# Side-chain replacements in an antibody Fv directed at the glycine cleavage system H protein

A phenylalanine on a strand stands out among the many glutamates and aspartates of the target, the lipoyl-binding domain of the glycine cleavage system H protein from Staphylococcus aureus. An antibody Fv was edited against this domain in successive rounds, each starting from the best design so far, the current lead. All structures and binding effects described here were computed, and none was measured.

Target sequence: VATIGITEYAQSELGDIVFVELPETDDEINEGDTFGSVESVKTVSELYAPISGKVVEVNEELEDSPEFVNESPYEKAWMVKVE

Starting design: VH: EVQLVESGGGLVQPGGSLRLSCAASGFTFRLYAMNWVRQAPGKGLEWVGEIENKLNGYTTHYAESVKGRFTISRDDSKNSLYLQMNSLKTEDTAVYYCARVVAPRRRILGITKSLNPWGQGTTVTVSS VL: DIVMTQTPLSLSVTPGQPASISCKSSQSLVNSEGGTNLNWVLQKPGQSPQRLIYEVSKRASGVPDRFSGSGSGTDFTLKISRVEAEDVGVYYCMQALGNPTFGQGTKLEIK

A model of the two together, with the target as the first chain:
């Protein structure tokens, strides 16, 4: 089981993050394909899968509190767990 | 942890006034609309009102039963939500909860709203 | 305002048996993007309300998989596949399409 977190990506200082779109449990993701996105008031950034696998867990807290992408990147901004 | 803590409840006579506070921590308060919800003794949940975030102009909305008597405000610099209650009636007796409006987005289902978290509540008793 | 109507208002269940709660809204809860703004809130005895189910069927963190939500449009159901003692409390459906409104609540007891 591998955890994909925001720290695998360059963080942006684009202001407030308003949405994080993540896959659903049981979705298949493929290395190099988009699996989610991060949206600020100005722009949307796609997230590309660093590995292939089946999603077994999704971070609900991050979906409720998207600002954790910038404000707690090492603790609260894990995104999905894949196997 | 994402937390909301209400305070300021107490005993007040009909016609009196009371100001409730809700202290937020563990999230960036200024980004969220906030709600007050109350529960009279032995009764169900009743929405009281909402204040929107700064981006949406701090617009407030109220249940008809409190319109003109209650005012919701917020101080984003203090991570605090307030409920000013004037001209209190015995039917305003309740536990008052604050709750954060969250709006997770799904690629297929779009944006939906829920309330998370809820505070622990503060009790207001309006009695002669 | 959108009126939410729950049935039953009270439910007494033998442990291990299923439970089902119905919620009907006075108008569709589907927004312009296709999302359905139906929530279930649980208030256990002596506690504040807590999010149980959102987006019709999504379980909140820590909610056991014996809880499931379903429905569409105006008709929604919360099911508990095997009721346990910790499930006692009052269950509310709540819409958040407009100004939030709640059903009357369904009190779940163990008999």
């Amino acid at each position: 089981v591998a955890t994909i977190g925001i720290t695998e990506y360059a963080q942006s200082e684009l202001g407030d993050i308003v949405f994080v779109e993540l896959p659903e449990t049981d979705d298949e993701i493929n290395e190099g394909d988009t699996f989610g996105s991060v949206e600020s008031v100005k722009t949307v950034s796609e997230l590309y899968a660093p590995i292939s696998g089946k999603v077994v867990e999704v971070n609900e807290e991050l979906e409720d509190s998207p600002e954790f992408v910038n404000e707690s990147p090492y603790e609260k901004a894990w995104m999905v767990k894949v196997e | 942890e994402v937390q909301l803590v209400e305070s300021g409840g107490g005993l007040v006579q009909p016609g009196g006034s009371l100001r409730l506070s809700c202290a937020a921590s563990g999230f960036t308060f200024r980004l969220y609309a906030m709600n007050w919800v109350r529960q009279a003794p032995g009764k169900g949940l009743e929405w009281v009102g909402e204040i929107e975030n700064k981006l949406n102009g701090y617009t407030t909305h109220y249940a008809e039963s409190v319109k003109g008597r209650f005012t919701i405000s917020r101080d984003d610099s203090k991570n605090s939500l307030y409920l000013q209650m004037n001209s209190l009636k015995t039917e305003d007796t309740a536990v008052y909860y604050c709750a954060r409006v969250v709006a997770p987005r799904r690629r297929i289902l779009g944006i939906t709203k829920s309330l998370n978290p809820w505070g622990q509540g503060t009790t207001v008793t309006v009695s002669s | 305002d959108i009126v939410m109507t729950q049935t039953p208002l009270s439910l007494s269940v033998t442990p291990g048996q299923p439970a089902s709660i119905s919620c009907k809204s006075s108008q569709s809860l589907v927004n312009s993007e296709g999302g359905t703004n139906l929530n279930w809130v649980l208030q256990k005895p002596g506690q504040s309300p807590q999010r149980l189910i959102y987006e019709v069927s999504k379980r909140a963190s820590g909610v056991p998989d014996r809880f499931s939500g379903s429905g569409s449009g105006t008709d929604f159901t919360l099911k508990i596949s095997r009721v346990e003692a910790e499930d006692v409390g009052v269950y509310y459906c709540m819409q958040a399409l407009g100004n939030p409104t709640f059903g009357q609540g369904t009190k779940l007891e163990i008999k």

HC and LC mark the binder's heavy and light chains, each numbered sequentially rather than by an antibody convention.

## Round 1: HC Ile108Pro + HC Asn116His

The predicted affinity of the HC Ile108Pro + Asn116His variant sank below that of the starting design. Both replacements lay in CDR-H3, the third heavy-chain binding loop. Neither design could be placed reliably on the target, so no contact explained the decline.

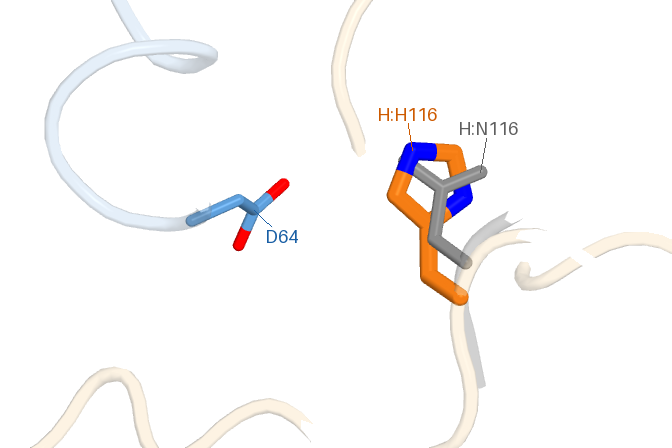
HC Asn116His near target Asp64, with the old side chain in gray, the new one in orange and target residues in blue. Each close-up shows one of several predicted models, with close polar atoms joined by dashes; a bond that most other predictions lack is treated as absent in the text.

## Round 2: HC Gly26Trp + HC Arg106His + HC Asn116Arg + LC Tyr54His

With HC Gly26Trp + Arg106His + Asn116Arg and LC Tyr54His, the binder was predicted to hold the target less firmly. The changes spanned CDR-H1, CDR-H3 and the light-chain framework. The binding geometry remained uncertain, and the starting design was kept.

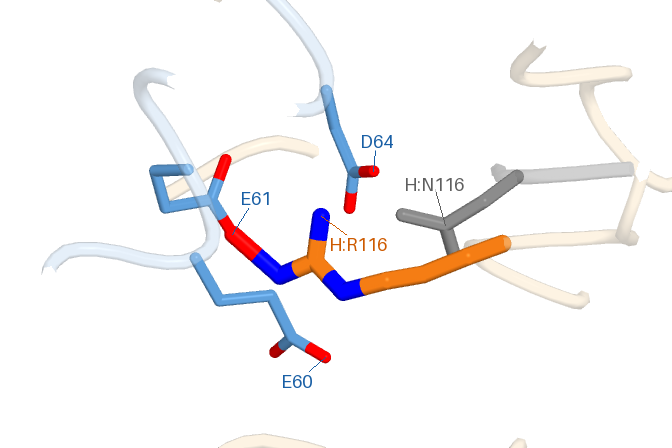
HC Asn116Arg with target Glu60, Glu61 and Asp64.

## Round 3: HC Tyr32Lys + HC Arg100Tyr

For the HC Tyr32Lys + Arg100Tyr variant, modelled binding deteriorated. CDR-H1 traded an aromatic ring for a positive charge, and CDR-H3 did the reverse. Again there was no dependable complex to interpret.

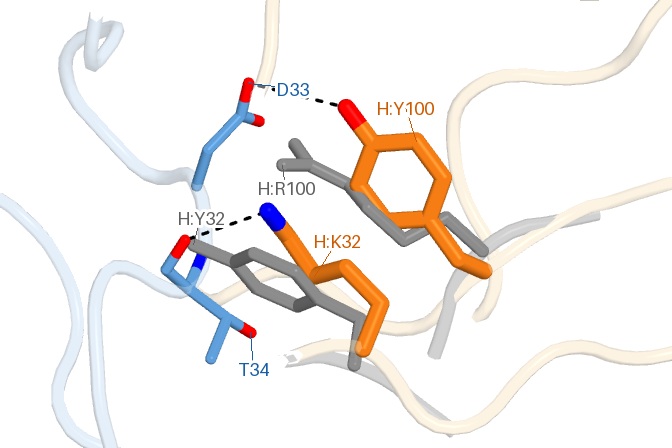
HC Tyr32Lys + Arg100Tyr with target Asp33 and Thr34, the old binder superposed on the new pose.

## Round 4: HC Ala103Glu + HC Pro104His

HC Ala103Glu + Pro104His moved predicted affinity up, and the variant became the current lead. A defined interface appeared, in which HC His104 of CDR-H3 rested against target Glu63 and hydrogen-bonded to it, while HC Glu103 only grazed that residue. Histidine can donate a hydrogen bond to a carboxylate, which proline cannot. This made it the likelier contributor, although the replacements were not tested separately.

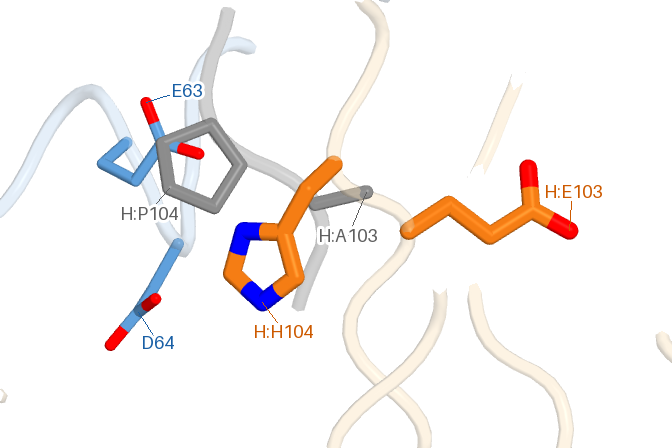
HC Ala103Glu + Pro104His with target Glu63 and Asp64.

## Round 5: HC Glu103Ala + HC His104Lys

Next to the current lead, the HC Glu103Ala + His104Lys variant was predicted to bind better, and it was carried forward. HC Lys104 lay against target Glu63 and Asp64 and formed a salt bridge with the latter. The restored HC Ala103 brushed target Phe19. Removing an acid and adding a base plausibly suited this negative surface.

The wider interface also shifted. HC Ile111 settled against target Phe19, while target Glu60 gained a salt bridge from LC Arg51 and a hydrogen bond from LC Tyr54. HC Gly26, Thr28 and Arg105 lost contacts with target Lys76, Glu71 and Val18, respectively.

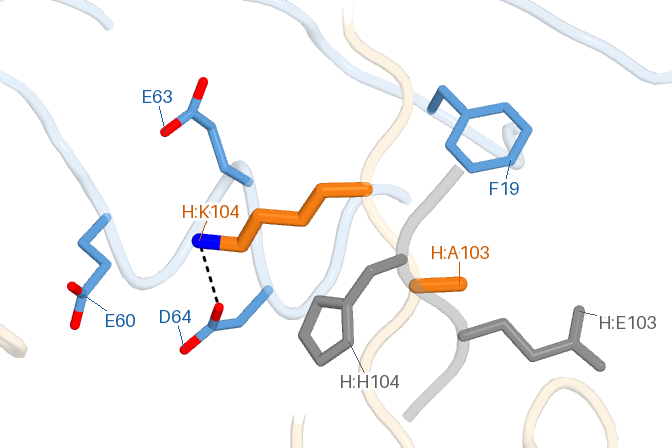
HC Glu103Ala + His104Lys with target Phe19, Glu60, Glu63 and Asp64.

## Round 6: HC Ala33Gly + HC Lys104His + LC Asn37Gln + LC Lys58Arg

The computed affinity of the variant carrying HC Ala33Gly + Lys104His and LC Asn37Gln + Lys58Arg rose slightly, making it the current lead. In CDR-L2, LC Lys58 had formed a salt bridge with target Glu24. Arginine kept this and also reached target Glu63 and the backbone of Pro23, probably because its broad guanidinium group can donate hydrogen bonds in several directions.

HC His104 stayed against target Glu63 and Asp64, with a hydrogen bond replacing the salt bridge. HC Gly33 and LC Gln37, like their predecessors, made no lasting contact, and HC Arg30 and Leu31 let go of target Asp16.

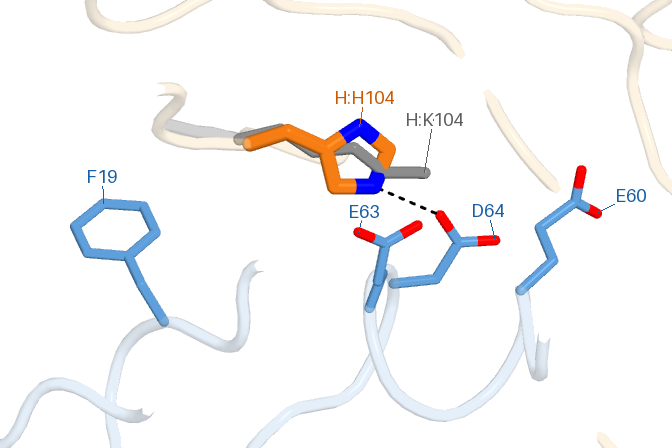
HC Lys104His with target Phe19, Glu60, Glu63 and Asp64.

## Round 7: HC Ile108Phe + LC Glu33Asp

With HC Ile108Phe + LC Glu33Asp, the binder was expected to hold the target about as firmly, and the lead was unchanged. Neither position, in CDR-H3 and CDR-L1 respectively, engaged the target consistently before or after. Shifts elsewhere, including lost packing between HC His104 and target Asp64, had no evident net effect.

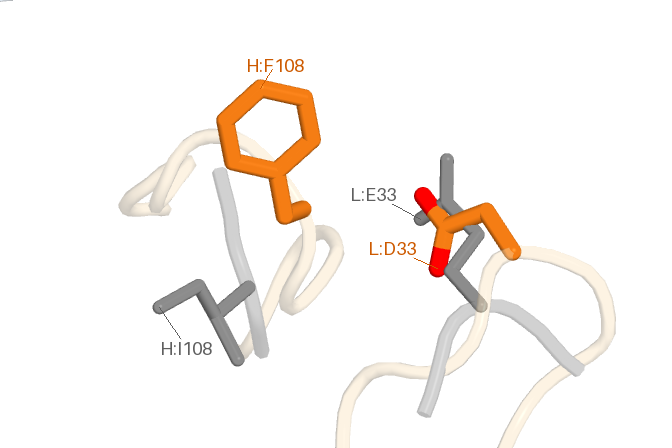
HC Ile108Phe + LC Glu33Asp, with no target residue near enough to be drawn.

## Round 8: HC Thr28Asn + HC Leu31His + HC Tyr32Trp + HC Arg105Leu

For the HC Thr28Asn + Leu31His + Tyr32Trp + Arg105Leu variant, predicted binding deteriorated sharply, and the binder no longer had a reliable placement. In the lead, HC Thr28, Leu31 and Tyr32 of CDR-H1 gathered around target Glu67. The threonine and tyrosine hydrogen-bonded to it, and also to target Glu71 and the Asp64 backbone, respectively. HC Arg105 lay against target Phe19 and paired with Glu39, a salt bridge that leucine cannot make. Disturbing either patch could have caused the loss.

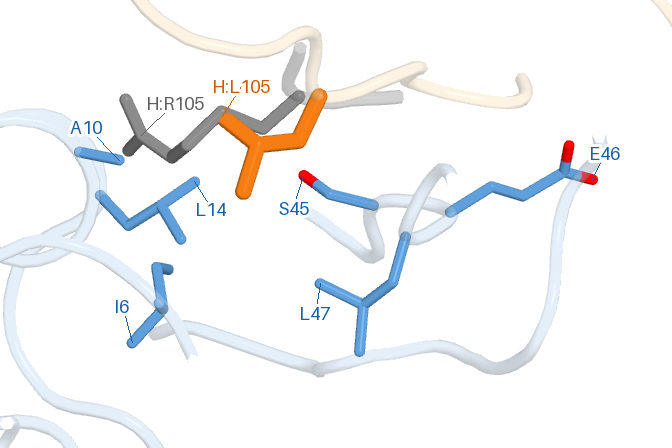
HC Arg105Leu with target Ile6, Leu14, Glu46 and Leu47, the old binder superposed on the new pose.

## Round 9: HC Leu31Ile + HC Ala103Val + HC Gly110Pro + HC Thr112Gly

HC Leu31Ile + Ala103Val + Gly110Pro + Thr112Gly sent predicted affinity far down and left the complex ill defined. HC Leu31 had leaned on target Glu67, and HC Ala103 had skimmed target Phe19 and Glu63, while the other positions had no stable partner. Branching near the backbone may have crowded the interface, or the glycine and proline changes may have reshaped CDR-H3.

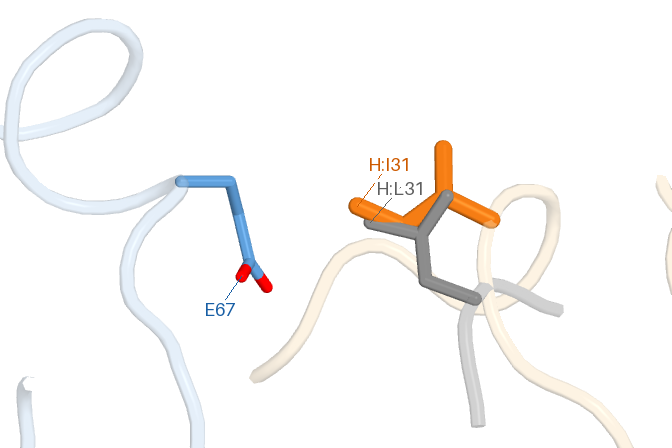
HC Leu31Ile beside target Glu67.

## Round 10: HC Gly33Ala + HC Lys54Glu + HC His104Lys + LC Gln37Asp

Next to the current lead, the variant with HC Gly33Ala + Lys54Glu + His104Lys and LC Gln37Asp was predicted to bind about equally well, and it was not adopted. Among these positions only HC 104 held the target, with lysine forming salt bridges to target Glu63 and Asp64. HC Glu1 and Arg107 gained bridges to target Lys76 and Glu21, respectively, while LC Arg58 lost its bridge to target Glu63. Extra charge pairs thus brought no clear benefit.

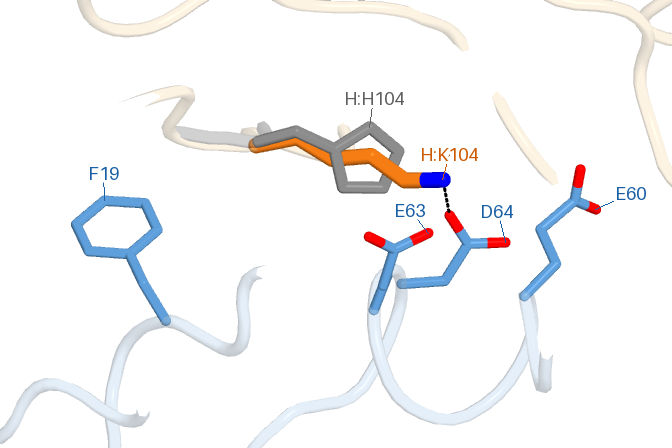
HC His104Lys with target Phe19, Glu60, Glu63 and Asp64.

## Round 11: HC His104Lys + LC Arg58Lys

The modelled affinity of the HC His104Lys + LC Arg58Lys variant fell below that of the current lead. HC Lys104 formed a salt bridge with target Asp64, but LC Lys58 held only target Glu24, giving up Glu63 and the Pro23 backbone. Among other shifts, HC Arg106 moved from target Glu63 to Glu24, and LC Arg51 lost its bridge to target Glu60. Since HC Lys104 had been tolerated alongside LC Arg58 in round 10, losing the arginine was the likelier cause, though that round included other replacements.

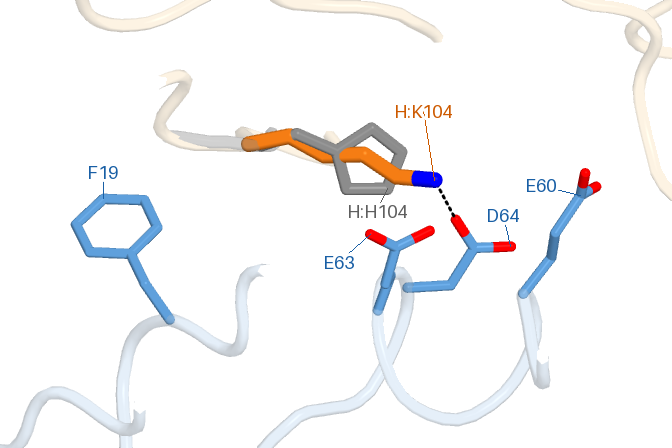
HC His104Lys near target Phe19, Glu60, Glu63 and Asp64.

## Round 12: HC Phe27Asn + HC Thr28Val + HC Arg105Tyr + LC Ser61Asn

With HC Phe27Asn + Thr28Val + Arg105Tyr and LC Ser61Asn, the binder was predicted to hold the target far less firmly, and its position became uncertain. Valine lacks the hydroxyl with which HC Thr28 had bonded to target Glu71, and tyrosine lacks the charge that had paired HC Arg105 with target Glu39. HC Phe27 had made only glancing contact, and LC Ser61 had adjoined target Glu60. The overlap with round 8 cast suspicion on HC positions 28 and 105 without isolating either.

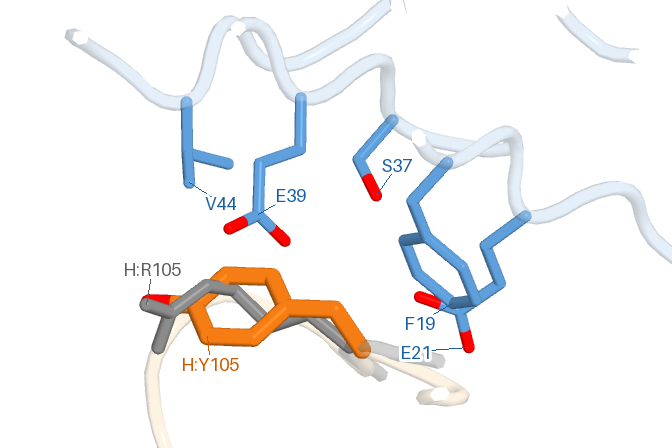
HC Arg105Tyr with target Phe19, Glu21 and Glu39, the old binder superposed on the new pose.

## Round 13: HC Asn56Phe + HC Asn116His

For the HC Asn56Phe + Asn116His variant, computed binding probably deteriorated, and the lead was kept. HC position 56, in CDR-H2, had no regular target partner in either form. HC Asn116 had hydrogen-bonded to target Asp64, whereas histidine hardly reached it, suggesting that the compact amide fitted better.

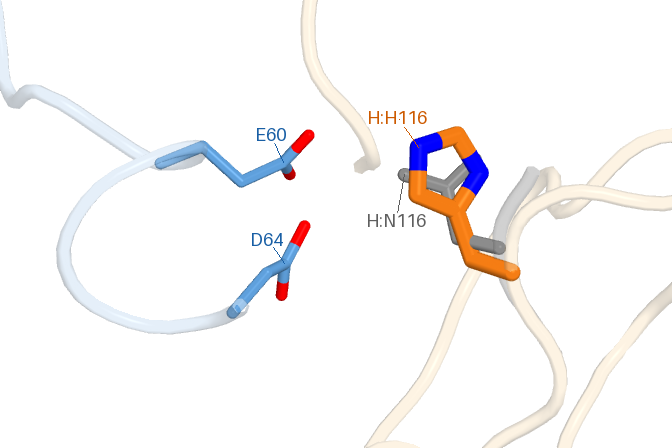
HC Asn116His with target Glu60 and Asp64.

## Round 14: HC Tyr32Trp + HC Asn116Lys

HC Tyr32Trp + Asn116Lys drove predicted affinity steeply down, leaving no trustworthy complex. Tryptophan is bulkier than tyrosine and has no hydroxyl, so it may have disrupted the hydrogen bonds to target Glu67 and the Asp64 backbone. Lysine removed the amide that had bonded to target Asp64, and its complementary charge did not rescue the variant. Every variant altered at either position had fared worse or probably worse, although each carried more than one replacement.

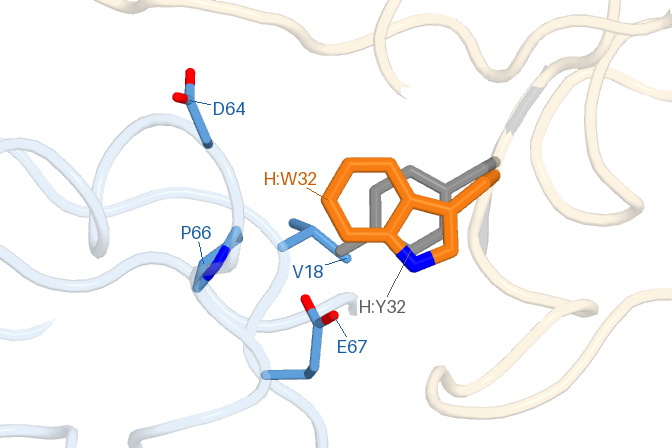
HC Tyr32Trp with target Asp64, Pro66 and Glu67, the old binder superposed on the new pose.

## Round 15: HC Arg107Gly + HC Ile111Pro

Next to the current lead, the HC Arg107Gly + Ile111Pro variant was expected to bind about equally well, and it was not retained. The salt bridge from HC Arg107 to target Glu46 gave way to a hydrogen bond from the glycine backbone to target Glu21. Proline covered target Phe19 as isoleucine had. New backbone hydrogen bonds may have offset the losses, which included the bridge from LC Arg58 to target Glu24.

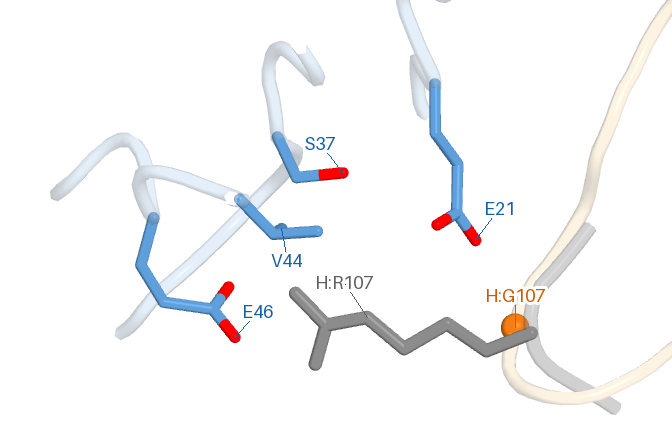
HC Arg107Gly with target Glu21, Ser37, Val44 and Glu46.

## Round 16: HC Ala103Ser + LC Ser61Asn

The predicted affinity of the HC Ala103Ser + LC Ser61Asn variant dropped below that of the current lead. HC Ser103 still grazed target Phe19 and Glu63, and LC Asn61 kept the packing and backbone hydrogen bond to target Glu60. HC His104 lost its packing against target Asp64, and LC Arg58 its bridge to target Glu24. Each loss had been tolerated in an earlier round, however, so the contacts did not clearly explain the decline.

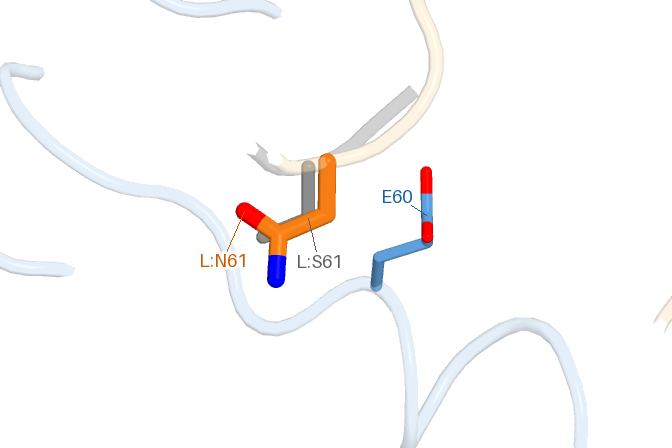
LC Ser61Asn beside target Glu60.

## The resulting design and the target's preferences

The best design overall was that of round 6, which differed from the start by HC Ala33Gly + HC Pro104His + LC Asn37Gln + LC Lys58Arg. It was predicted to bind far better than the starting design, and its interface was modelled with moderate confidence.

Final design: VH: EVQLVESGGGLVQPGGSLRLSCAASGFTFRLYGMNWVRQAPGKGLEWVGEIENKLNGYTTHYAESVKGRFTISRDDSKNSLYLQMNSLKTEDTAVYYCARVVAHRRRILGITKSLNPWGQGTTVTVSS VL: DIVMTQTPLSLSVTPGQPASISCKSSQSLVNSEGGTQLNWVLQKPGQSPQRLIYEVSRRASGVPDRFSGSGSGTDFTLKISRVEAEDVGVYYCMQALGNPTFGQGTKLEIK

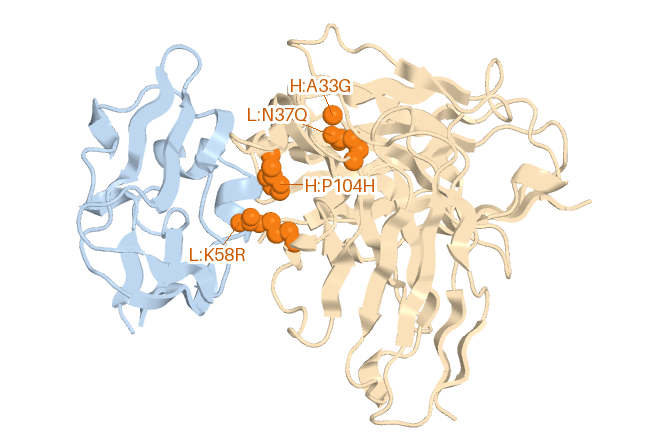
The whole final complex, with the target in pale blue, the binder in pale orange and side chains that differ from the start as orange spheres.

The predictions favored hydrogen-bond donors and well-placed positive charges against the target's acidic helical stretch from Glu60 to Glu71. At HC 104, facing target Glu63 and Asp64, either histidine or lysine served, with alanine beside it at HC 103. At LC 58, arginine appeared preferable to lysine. HC Thr28, Leu31 and Tyr32 supplied hydrogen bonds and packing around target Glu67, HC Asn116 offered a small amide to target Asp64, and LC Arg51, Tyr54 and Ser61 held target Glu60. On the strands, target Phe19 was covered by the long, charged HC Arg105 and by a nonpolar residue at HC 111.

HC positions 107, 108 and 111 tolerated the replacements tried. The predictions disfavored combinations that put tryptophan or lysine at HC 32, enlarged HC 116, replaced HC Thr28 while neutralizing HC 105, or put valine or serine at HC 103. Because these replacements always came with others, the warnings apply most securely to the combinations. Even on this acidic target, the position and shape of a side chain appeared to matter alongside its charge.